# Changes to an antibody Fv modelled against a dinoflagellate Ssb-like OB-fold protein

Target sequence: MASQSSTFVKVASIRPDSVHVNAIVKVLSCEAKLQCFVEGGDLSNASRFSRLVVGDETGTVMLQIGIQHHKLCDPGATVVLRGAHVETFCGQIRLGLGRWGRLTPVEDAAFVPNTSNDISAVDYALVAT

Starting Fv: VH: EVQLQQSGAELVKPGASVKLSCTASGFDVTDYYIHWVKQRPEKGLEWIGRIYSLLGTIKYDPKFQDKATITADTSSNTAYLQLSSLTSEDTAVYYCAGSEELHLEYWGQGTTLTVSS VL: DIQMTQSPASLSASVGETVTITCRASGNIDGYLAWYQQKQGKSPQLLVYNADFLADGVPSRFSGSGSGTQYSLKINSLQPEDFGSYYCQHSYTYPWTFGGGTKLEIK

Modelled complex:
Amino acid sequence: MASQSSTFVKVASIRPDSVHVNAIVKVLSCEAKLQCFVEGGDLSNASRFSRLVVGDETGTVMLQIGIQHHKLCDPGATVVLRGAHVETFCGQIRLGLGRWGRLTPVEDAAFVPNTSNDISAVDYALVAT
Amino acid sequence: EVQLQQSGAELVKPGASVKLSCTASGFDVTDYYIHWVKQRPEKGLEWIGRIYSLLGTIKYDPKFQDKATITADTSSNTAYLQLSSLTSEDTAVYYCAGSEELHLEYWGQGTTLTVSS
Amino acid sequence: DIQMTQSPASLSASVGETVTITCRASGNIDGYLAWYQQKQGKSPQLLVYNADFLADGVPSRFSGSGSGTQYSLKINSLQPEDFGSYYCQHSYTYPWTFGGGTKLEIK
Repeated sequence: MASQSSTFVKVASIRPDSVHVNAIVKVLSCEAKLQCFVEGGDLSNASRFSRLVVGDETGTVMLQIGIQHHKLCDPGATVVLRGAHVETFCGQIRLGLGRWGRLTPVEDAAFVPNTSNDISAVDYALVAT
Repeated sequence: EVQLQQSGAELVKPGASVKLSCTASGFDVTDYYIHWVKQRPEKGLEWIGRIYSLLGTIKYDPKFQDKATITADTSSNTAYLQLSSLTSEDTAVYYCAGSEELHLEYWGQGTTLTVSS
Repeated sequence: DIQMTQSPASLSASVGETVTITCRASGNIDGYLAWYQQKQGKSPQLLVYNADFLADGVPSRFSGSGSGTQYSLKINSLQPEDFGSYYCQHSYTYPWTFGGGTKLEIK
């Protein structure tokens, strides 16, 4: 069994090639969304999800979670994110849970999110070439 | 696979203390909240409290705040429930349960505590 | 503290019947509600979370519903393995509290 380090990172250190992201973040916003699958294109099977902006004292990032987790996304909440993956949408990064990612609500943390550094606003698609 | 193994049945005298254990396997105890739940036949299920050992945070139902002490030892991957000043009202089955979110997904097998002279 | 009032306290039904168990919260719990099944001599098992999402492996004959202060668990077409005790539980605020339970017995 691999030693799955509980190494926690800060939002500003997340990059397009990051894997198994663990972070403690606050929810800044949460919005219910409907997304159809680009490949297969069946809107009747479209995933309902919540789009969050989450952050810590180093920056903010977009996070998408399945609707079954919708009780965890109230603005102002603090959550522990474990095993999240990075995905690219229109050249910009966002986090998702996938089948291995977990989200756990916790009591408020003392830090104040840094809204001046939105790492989801960076366009990596043109820079990575 | 997440499993919670609880310590064996206890028979103790009134006025004593007891420390019940709940050992996690298949995961680190820091990955989950560990809750404690009391069950007496005519009282149903009562939530005692919980610990989140990653951050060291603990919450109790006020009814149990002077009765129960919840701790964890991350090196042994074990959570504990200590009950003090035992009376016959403490005779019950005690469960530990694990949660990632806002519900109790994983349950231990329960520990029967009997308080008797 | 939010108190959960569960009804009925006991219920007798035959295999193949449909039953409904209800929980009322003393204040709004906004869908932060779970349902558990406990068979005799066993630990509770999660059936439903967030009011209406089935836990993994739970048969589709179970369904949860409700909002605000009123919630229900419905069991369609009862099977022999469904008899036991059922508990609701809110997680809206601490302390978390359980309903008083419903004992479902074979008629």

The target was a single-stranded DNA binding protein Ssb-like OB-fold domain-containing protein from Dinophyceae, or possibly one domain of it. All structures were computed, and so was every verdict on whether a change helped, hurt or preserved binding; nothing was measured.

Antibody residues carry H: for the heavy chain or L: for the light, and target residues have no prefix. Numbering is sequential along each chain.

The site had two neighbouring parts. CDR-H1 and CDR-H2 faced strand residues V80, R82, T104 and P105, along with loop residues F8, V106 and E107. The light chain faced the loop and short helix from I67 to L72, and CDR-H3 reached both parts. Each mutant was built on the running best and compared with it.

## H:T30Q and H:E101K

H:T30, in CDR-H1, made a backbone hydrogen bond to R82. H:E101, in CDR-H3, hydrogen-bonded to H69 and lay against L72. Together the changes were predicted to be deleterious, and neither was kept.

H:Q30 only grazed S6 and R82, while H:K101 rested on H69 and L72 without the hydrogen bond. H:Y52 also lost contact with V80, and H:K59 with E107. Either missing hydrogen bond could have mattered, as could a new positive charge near an already basic site.

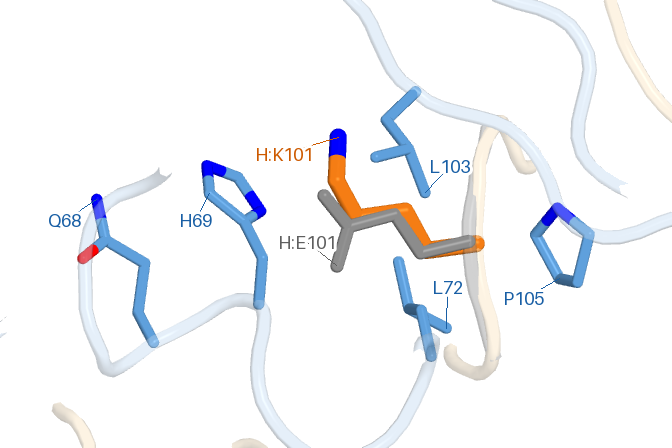
H:E101K beside Q68, H69, L72, L103 and P105, with the old side chain gray, the new one orange and target residues blue. Here and below, any dashes link polar atoms that lie close in one sampled model; the text counts only contacts that most of the models share.

## L:Y32L

L:Y32, in CDR-L1, lay along K71 and hydrogen-bonded to its backbone and to D74. The leucine mutant ranked about level, so the starting design remained the running best.

L:L32 still touched K71 but made neither hydrogen bond. The H:Y52 contact with V80 and the H:K59 contact with E107 also lapsed. Contact with the lysine's long aliphatic stem was apparently enough here.

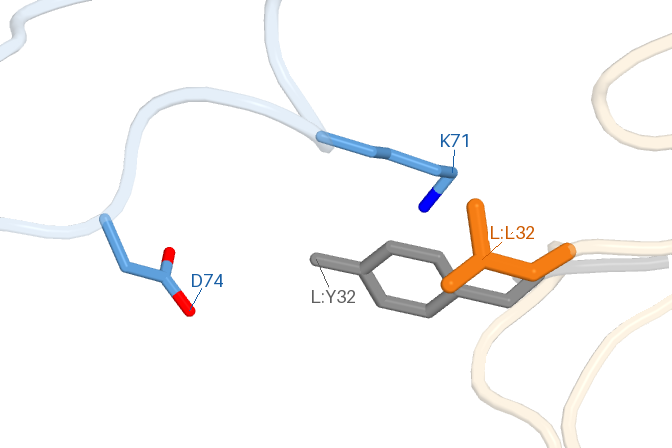
L:Y32L with K71 and D74.

## H:L54I

H:L54, in CDR-H2, sat against the hydrophobic pair F8 and V80. With isoleucine there, the Fv was expected to be a much weaker binder, and the change was dropped.

The mutant could not be placed reliably on the target, so no contacts explained the loss. Isoleucine is as hydrophobic as leucine but branches closer to the backbone, which may have suited the patch or the loop's shape poorly.

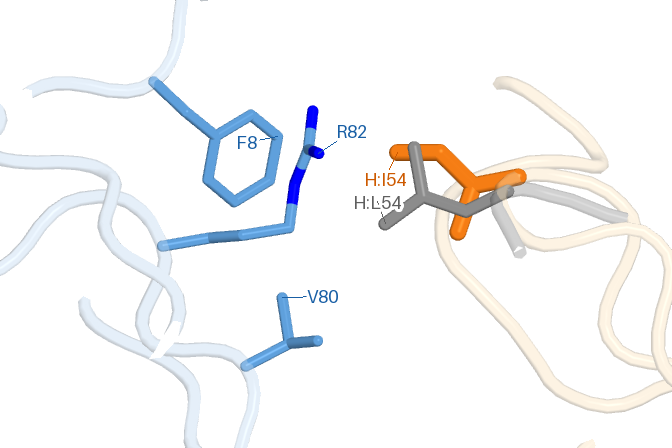
H:L54I with F8, V80 and R82.

## H:Y52L and L:F53D

H:Y52, in CDR-H2, covered V80, T104 and V106 and hydrogen-bonded to R82. L:F53, in CDR-L2, leaned on I67 and Q68. The pair was predicted to be strongly deleterious and was discarded.

The modelled binding position was too uncertain to interpret. Leucine offers less surface than tyrosine and no hydroxyl, and aspartate is a poor partner for the nonpolar I67. Either change might have been responsible.

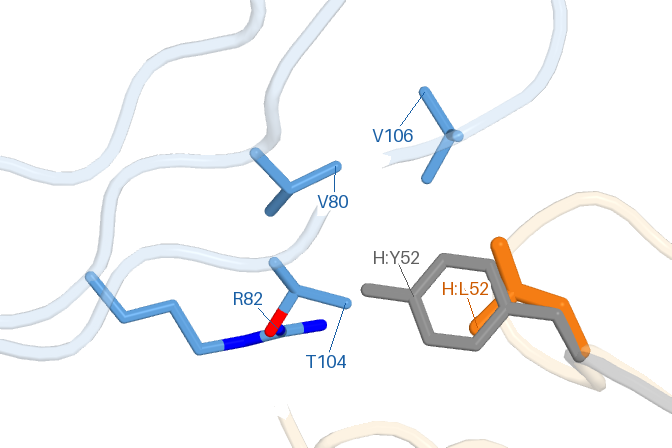
H:Y52L, overlaid on the earlier design's pose, with V80, R82, T104 and V106.

## H:L55Q and L:G31R

H:L55, in CDR-H2, touched V106, and L:G31, in CDR-L1, just brushed K71. This mutant ranked lower and was not carried forward.

H:Q55 stayed on V106 and added a hydrogen bond to the E107 backbone. L:R31 remained marginal to K71, while L:D30 formed a salt bridge with that lysine. However, H:Y52 came away from V80, H:L54 from F8 and H:K59 from E107. The polar gains perhaps failed to repay looser hydrophobic packing around CDR-H2.

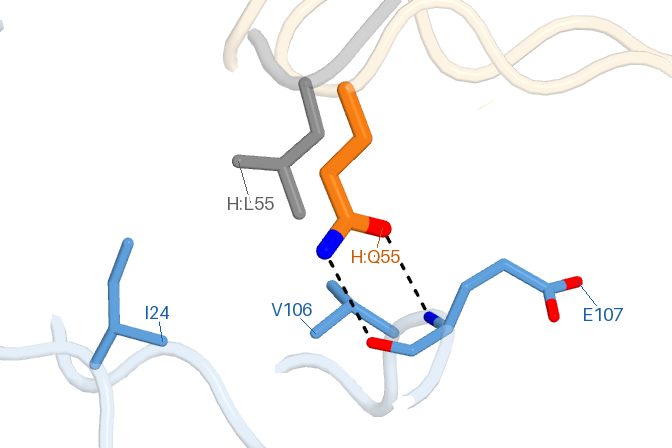
H:L55Q with I24, V106 and E107.

## L:Y32E

Glutamate replaced the tyrosine that lay along K71 and bonded to its backbone and to D74. The change was predicted to be neutral, and the running best stood.

L:E32 kept contact with K71 but lost both hydrogen bonds. A salt bridge to K71 appeared, though from L:D30 rather than the new glutamate, and H:L102 lost touch with P105. As with leucine, the tyrosine's polar contacts seemed dispensable.

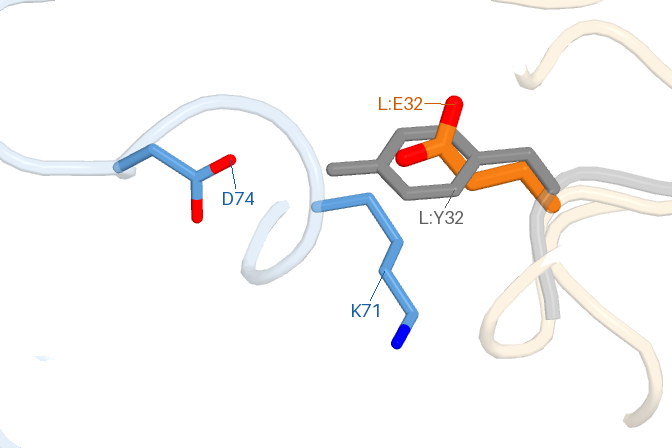
L:Y32E with K71 and D74.

## H:Y33F and H:E101L

H:Y33, in CDR-H1, rested on T104 and P105 and hydrogen-bonded to the P105 backbone. H:E101 bonded to H69 and touched L72. The double mutant ranked far lower and was set aside.

No trustworthy complex emerged. Both changes removed hydrogen-bonding groups, which may have left polar target atoms without partners. Both mutants altering H:E101 had lost ground, but each carried a second change, so the glutamate's importance remained an inference.

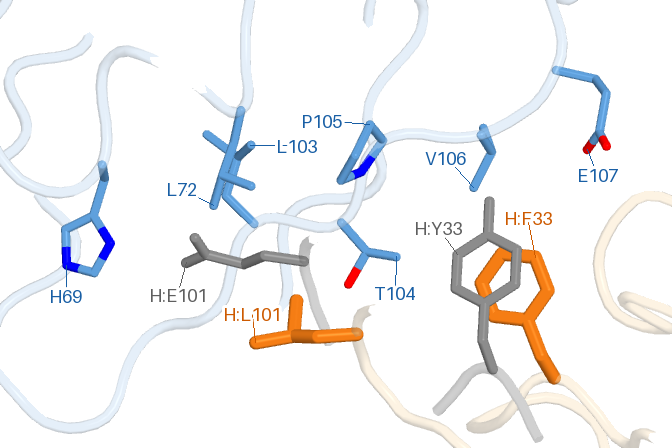
H:Y33F and H:E101L with H69, L72 and the stretch from L103 to E107.

## H:Y32E and L:N50S

H:Y32, in CDR-H1, had only a glancing contact with R102. L:N50, in CDR-L2, hydrogen-bonded to the Q68 backbone and touched K71. The mutant was expected to be a weaker binder, and neither change was retained.

H:E32 found no stable partner on the target, despite the nearby arginine, and L:S50 only skimmed Q68 and K71. H:D31 gained a backbone hydrogen bond to R82, while H:K59 left E107. Serine may have been too short to reach the Q68 backbone, although losing the heavy-chain ring could also have contributed.

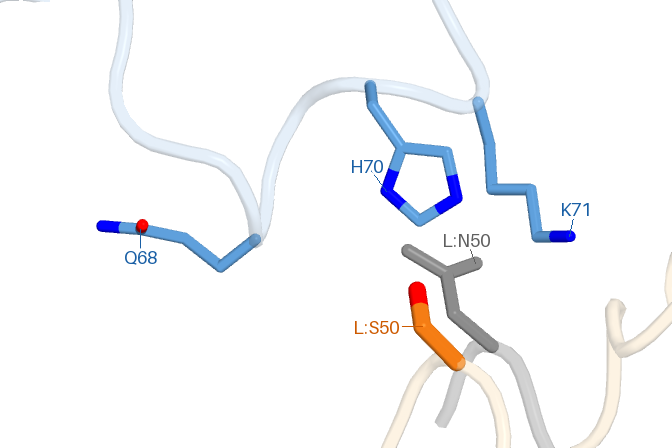
L:N50S with Q68, H70 and K71.

## H:E100F

H:E100, in CDR-H3, lay against R102, formed a salt bridge with it and made a backbone hydrogen bond to T104. Phenylalanine was predicted to be beneficial, and this mutant became the running best.

H:F100 gave up the salt bridge but kept the R102 contact and the backbone bond. H:E101 gained packing against H69 and L:F53 reached H70, while H:K59 lost E107. An aromatic ring can pair with arginine through stacking and cation–π attraction, which plausibly outweighed the charge pair.

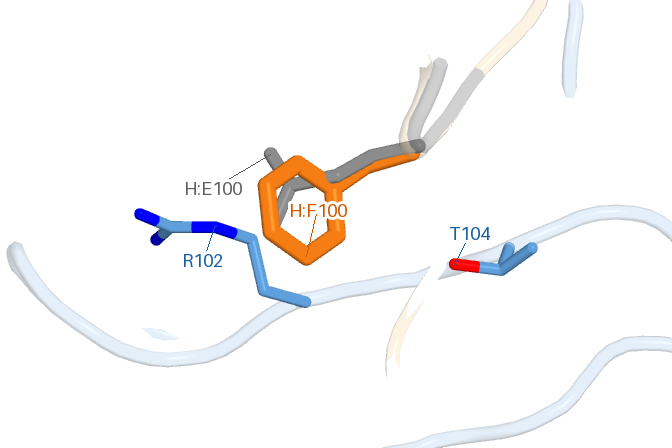
H:E100F with R102 and T104.

## L:Y32F

In the new running best, L:Y32 lay along K71 and hydrogen-bonded to its backbone. Removing the hydroxyl left predicted binding about the same, and tyrosine was retained.

L:F32 kept the contact and lost the bond. Leucine, glutamate and phenylalanine had all preserved both the K71 contact and the ranking, suggesting that neither ring nor hydroxyl was essential.

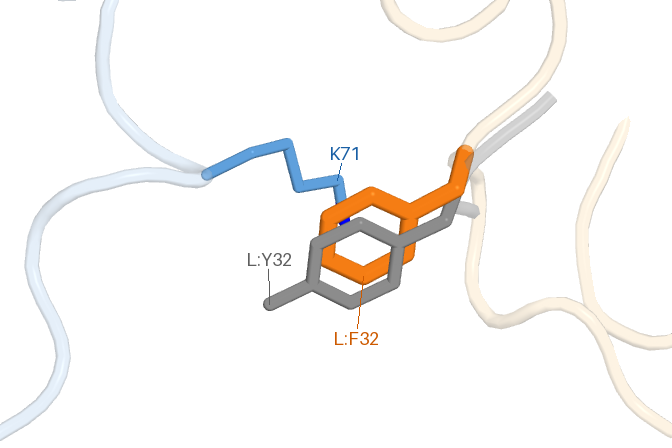
L:Y32F with K71.

## L:Y49F

L:Y49, a framework residue just before CDR-L2, rested against Q68. The phenylalanine mutant ranked neither clearly higher nor lower and was not adopted.

L:F49 met Q68 as the tyrosine had. The hydroxyl had made no hydrogen bond to the target, so the ring probably supplied the useful contact.

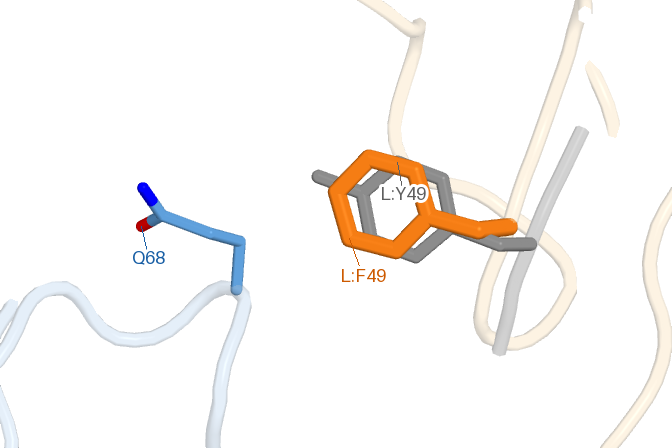
L:Y49F with Q68.

## H:D31Q and H:L102Y

H:D31, in CDR-H1, touched R82 and formed a salt bridge with it. H:L102, in CDR-H3, sat against L72 and P105. This mutant was expected to be a stronger binder, and both changes entered the running best.

H:Q31 stayed against R82 without the salt bridge. H:Y102 kept L72 and P105 and extended to K71, while L:Y32 lost its bond to the K71 backbone. The larger ring may have filled the space between helix and strand more fully, but neither change was tested alone.

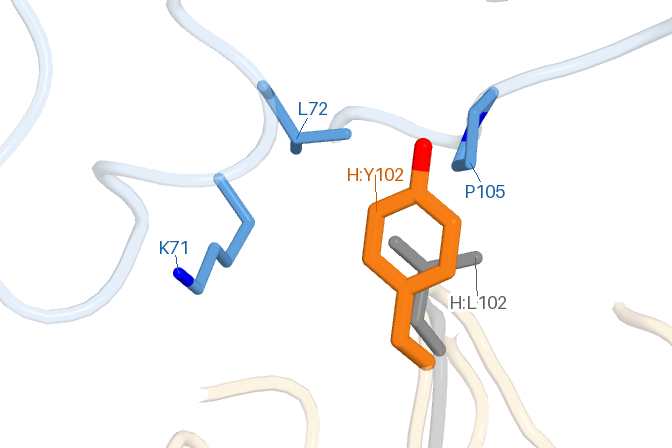
H:L102Y with K71, L72 and P105.

## H:L54I and L:N50S

H:L54 still contacted F8 and V80, and L:N50 still bonded to the Q68 backbone. Combined, the changes were predicted to be strongly deleterious, and both were dropped.

H:I54 touched F8 but no longer V80. L:S50 lay against K71 without the Q68 bond. H:L54I alone had already caused a large predicted loss, so it was the likelier main cause, perhaps through poorer coverage of V80. The serine's share stayed unresolved.

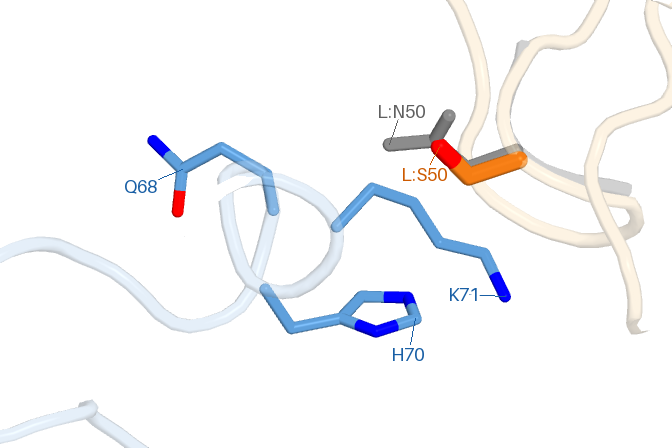
L:N50S with Q68, H70 and K71.

## H:Q31W

H:Q31 lay against R82. The tryptophan mutant ranked higher and became the running best.

H:W31 contacted both R82 and R102, and H:F27 came into contact with R102 as well. The broad indole ring probably suited the arginines' flat guanidinium groups and aliphatic stems, spanning a surface that glutamine had only partly covered.

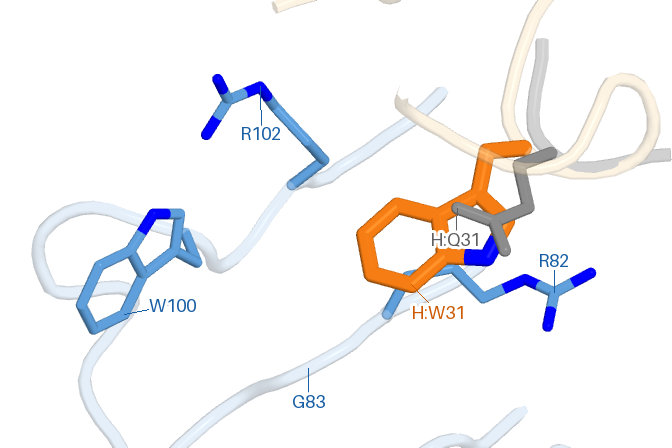
H:Q31W with R82, G83, W100 and R102.

## The final design

Best overall: VH: EVQLQQSGAELVKPGASVKLSCTASGFDVTWYYIHWVKQRPEKGLEWIGRIYSLLGTIKYDPKFQDKATITADTSSNTAYLQLSSLTSEDTAVYYCAGSFEYHLEYWGQGTTLTVSS VL: DIQMTQSPASLSASVGETVTITCRASGNIDGYLAWYQQKQGKSPQLLVYNADFLADGVPSRFSGSGSGTQYSLKINSLQPEDFGSYYCQHSYTYPWTFGGGTKLEIK

This design carried H:D31W (by way of glutamine), H:E100F and H:L102Y, with the light chain unchanged. It ranked far higher than the starting Fv, and its interface was predicted with confidence.

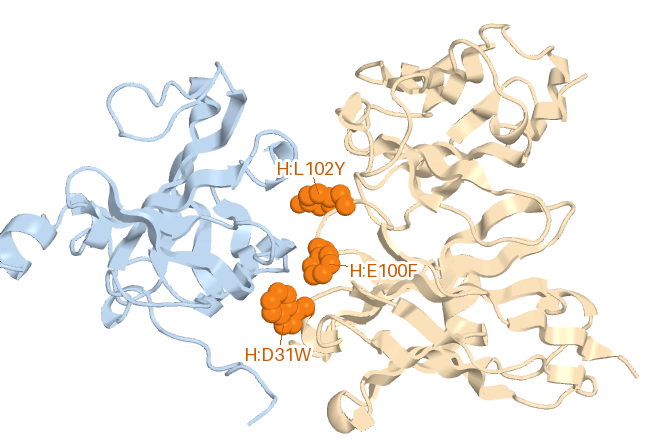
The whole final complex, with the target pale blue, the Fv pale orange and side chains that differ from the start as orange spheres.

## What this target wants

The predictions favored aromatic side chains against R82 and R102, namely tryptophan at H:31 and phenylalanine at H:100, although both positions began with acidic residues that formed salt bridges. Tyrosine at H:102 appeared to suit K71, L72 and P105, on the evidence of a paired change.

At F8 and V80, the predictions favored leucine at H:54 and strongly disfavored isoleucine. They also supported keeping the surrounding hydrophobic cover from H:Y52 and H:L55, the ring of L:F53 near I67, and the hydrogen bonds from H:T30 to R82, H:Y33 to P105, H:E101 to H69 and L:N50 to Q68. These positions were changed only in pairs, so their individual weights remained uncertain.

L:32 tolerated varied side chains that still reached K71, and L:49 accepted either tyrosine or phenylalanine. Overall, the predictions favored broad, well-fitted packing, and argued against trading it for extra polar contacts or assuming that an arginine on the target needs an acidic partner.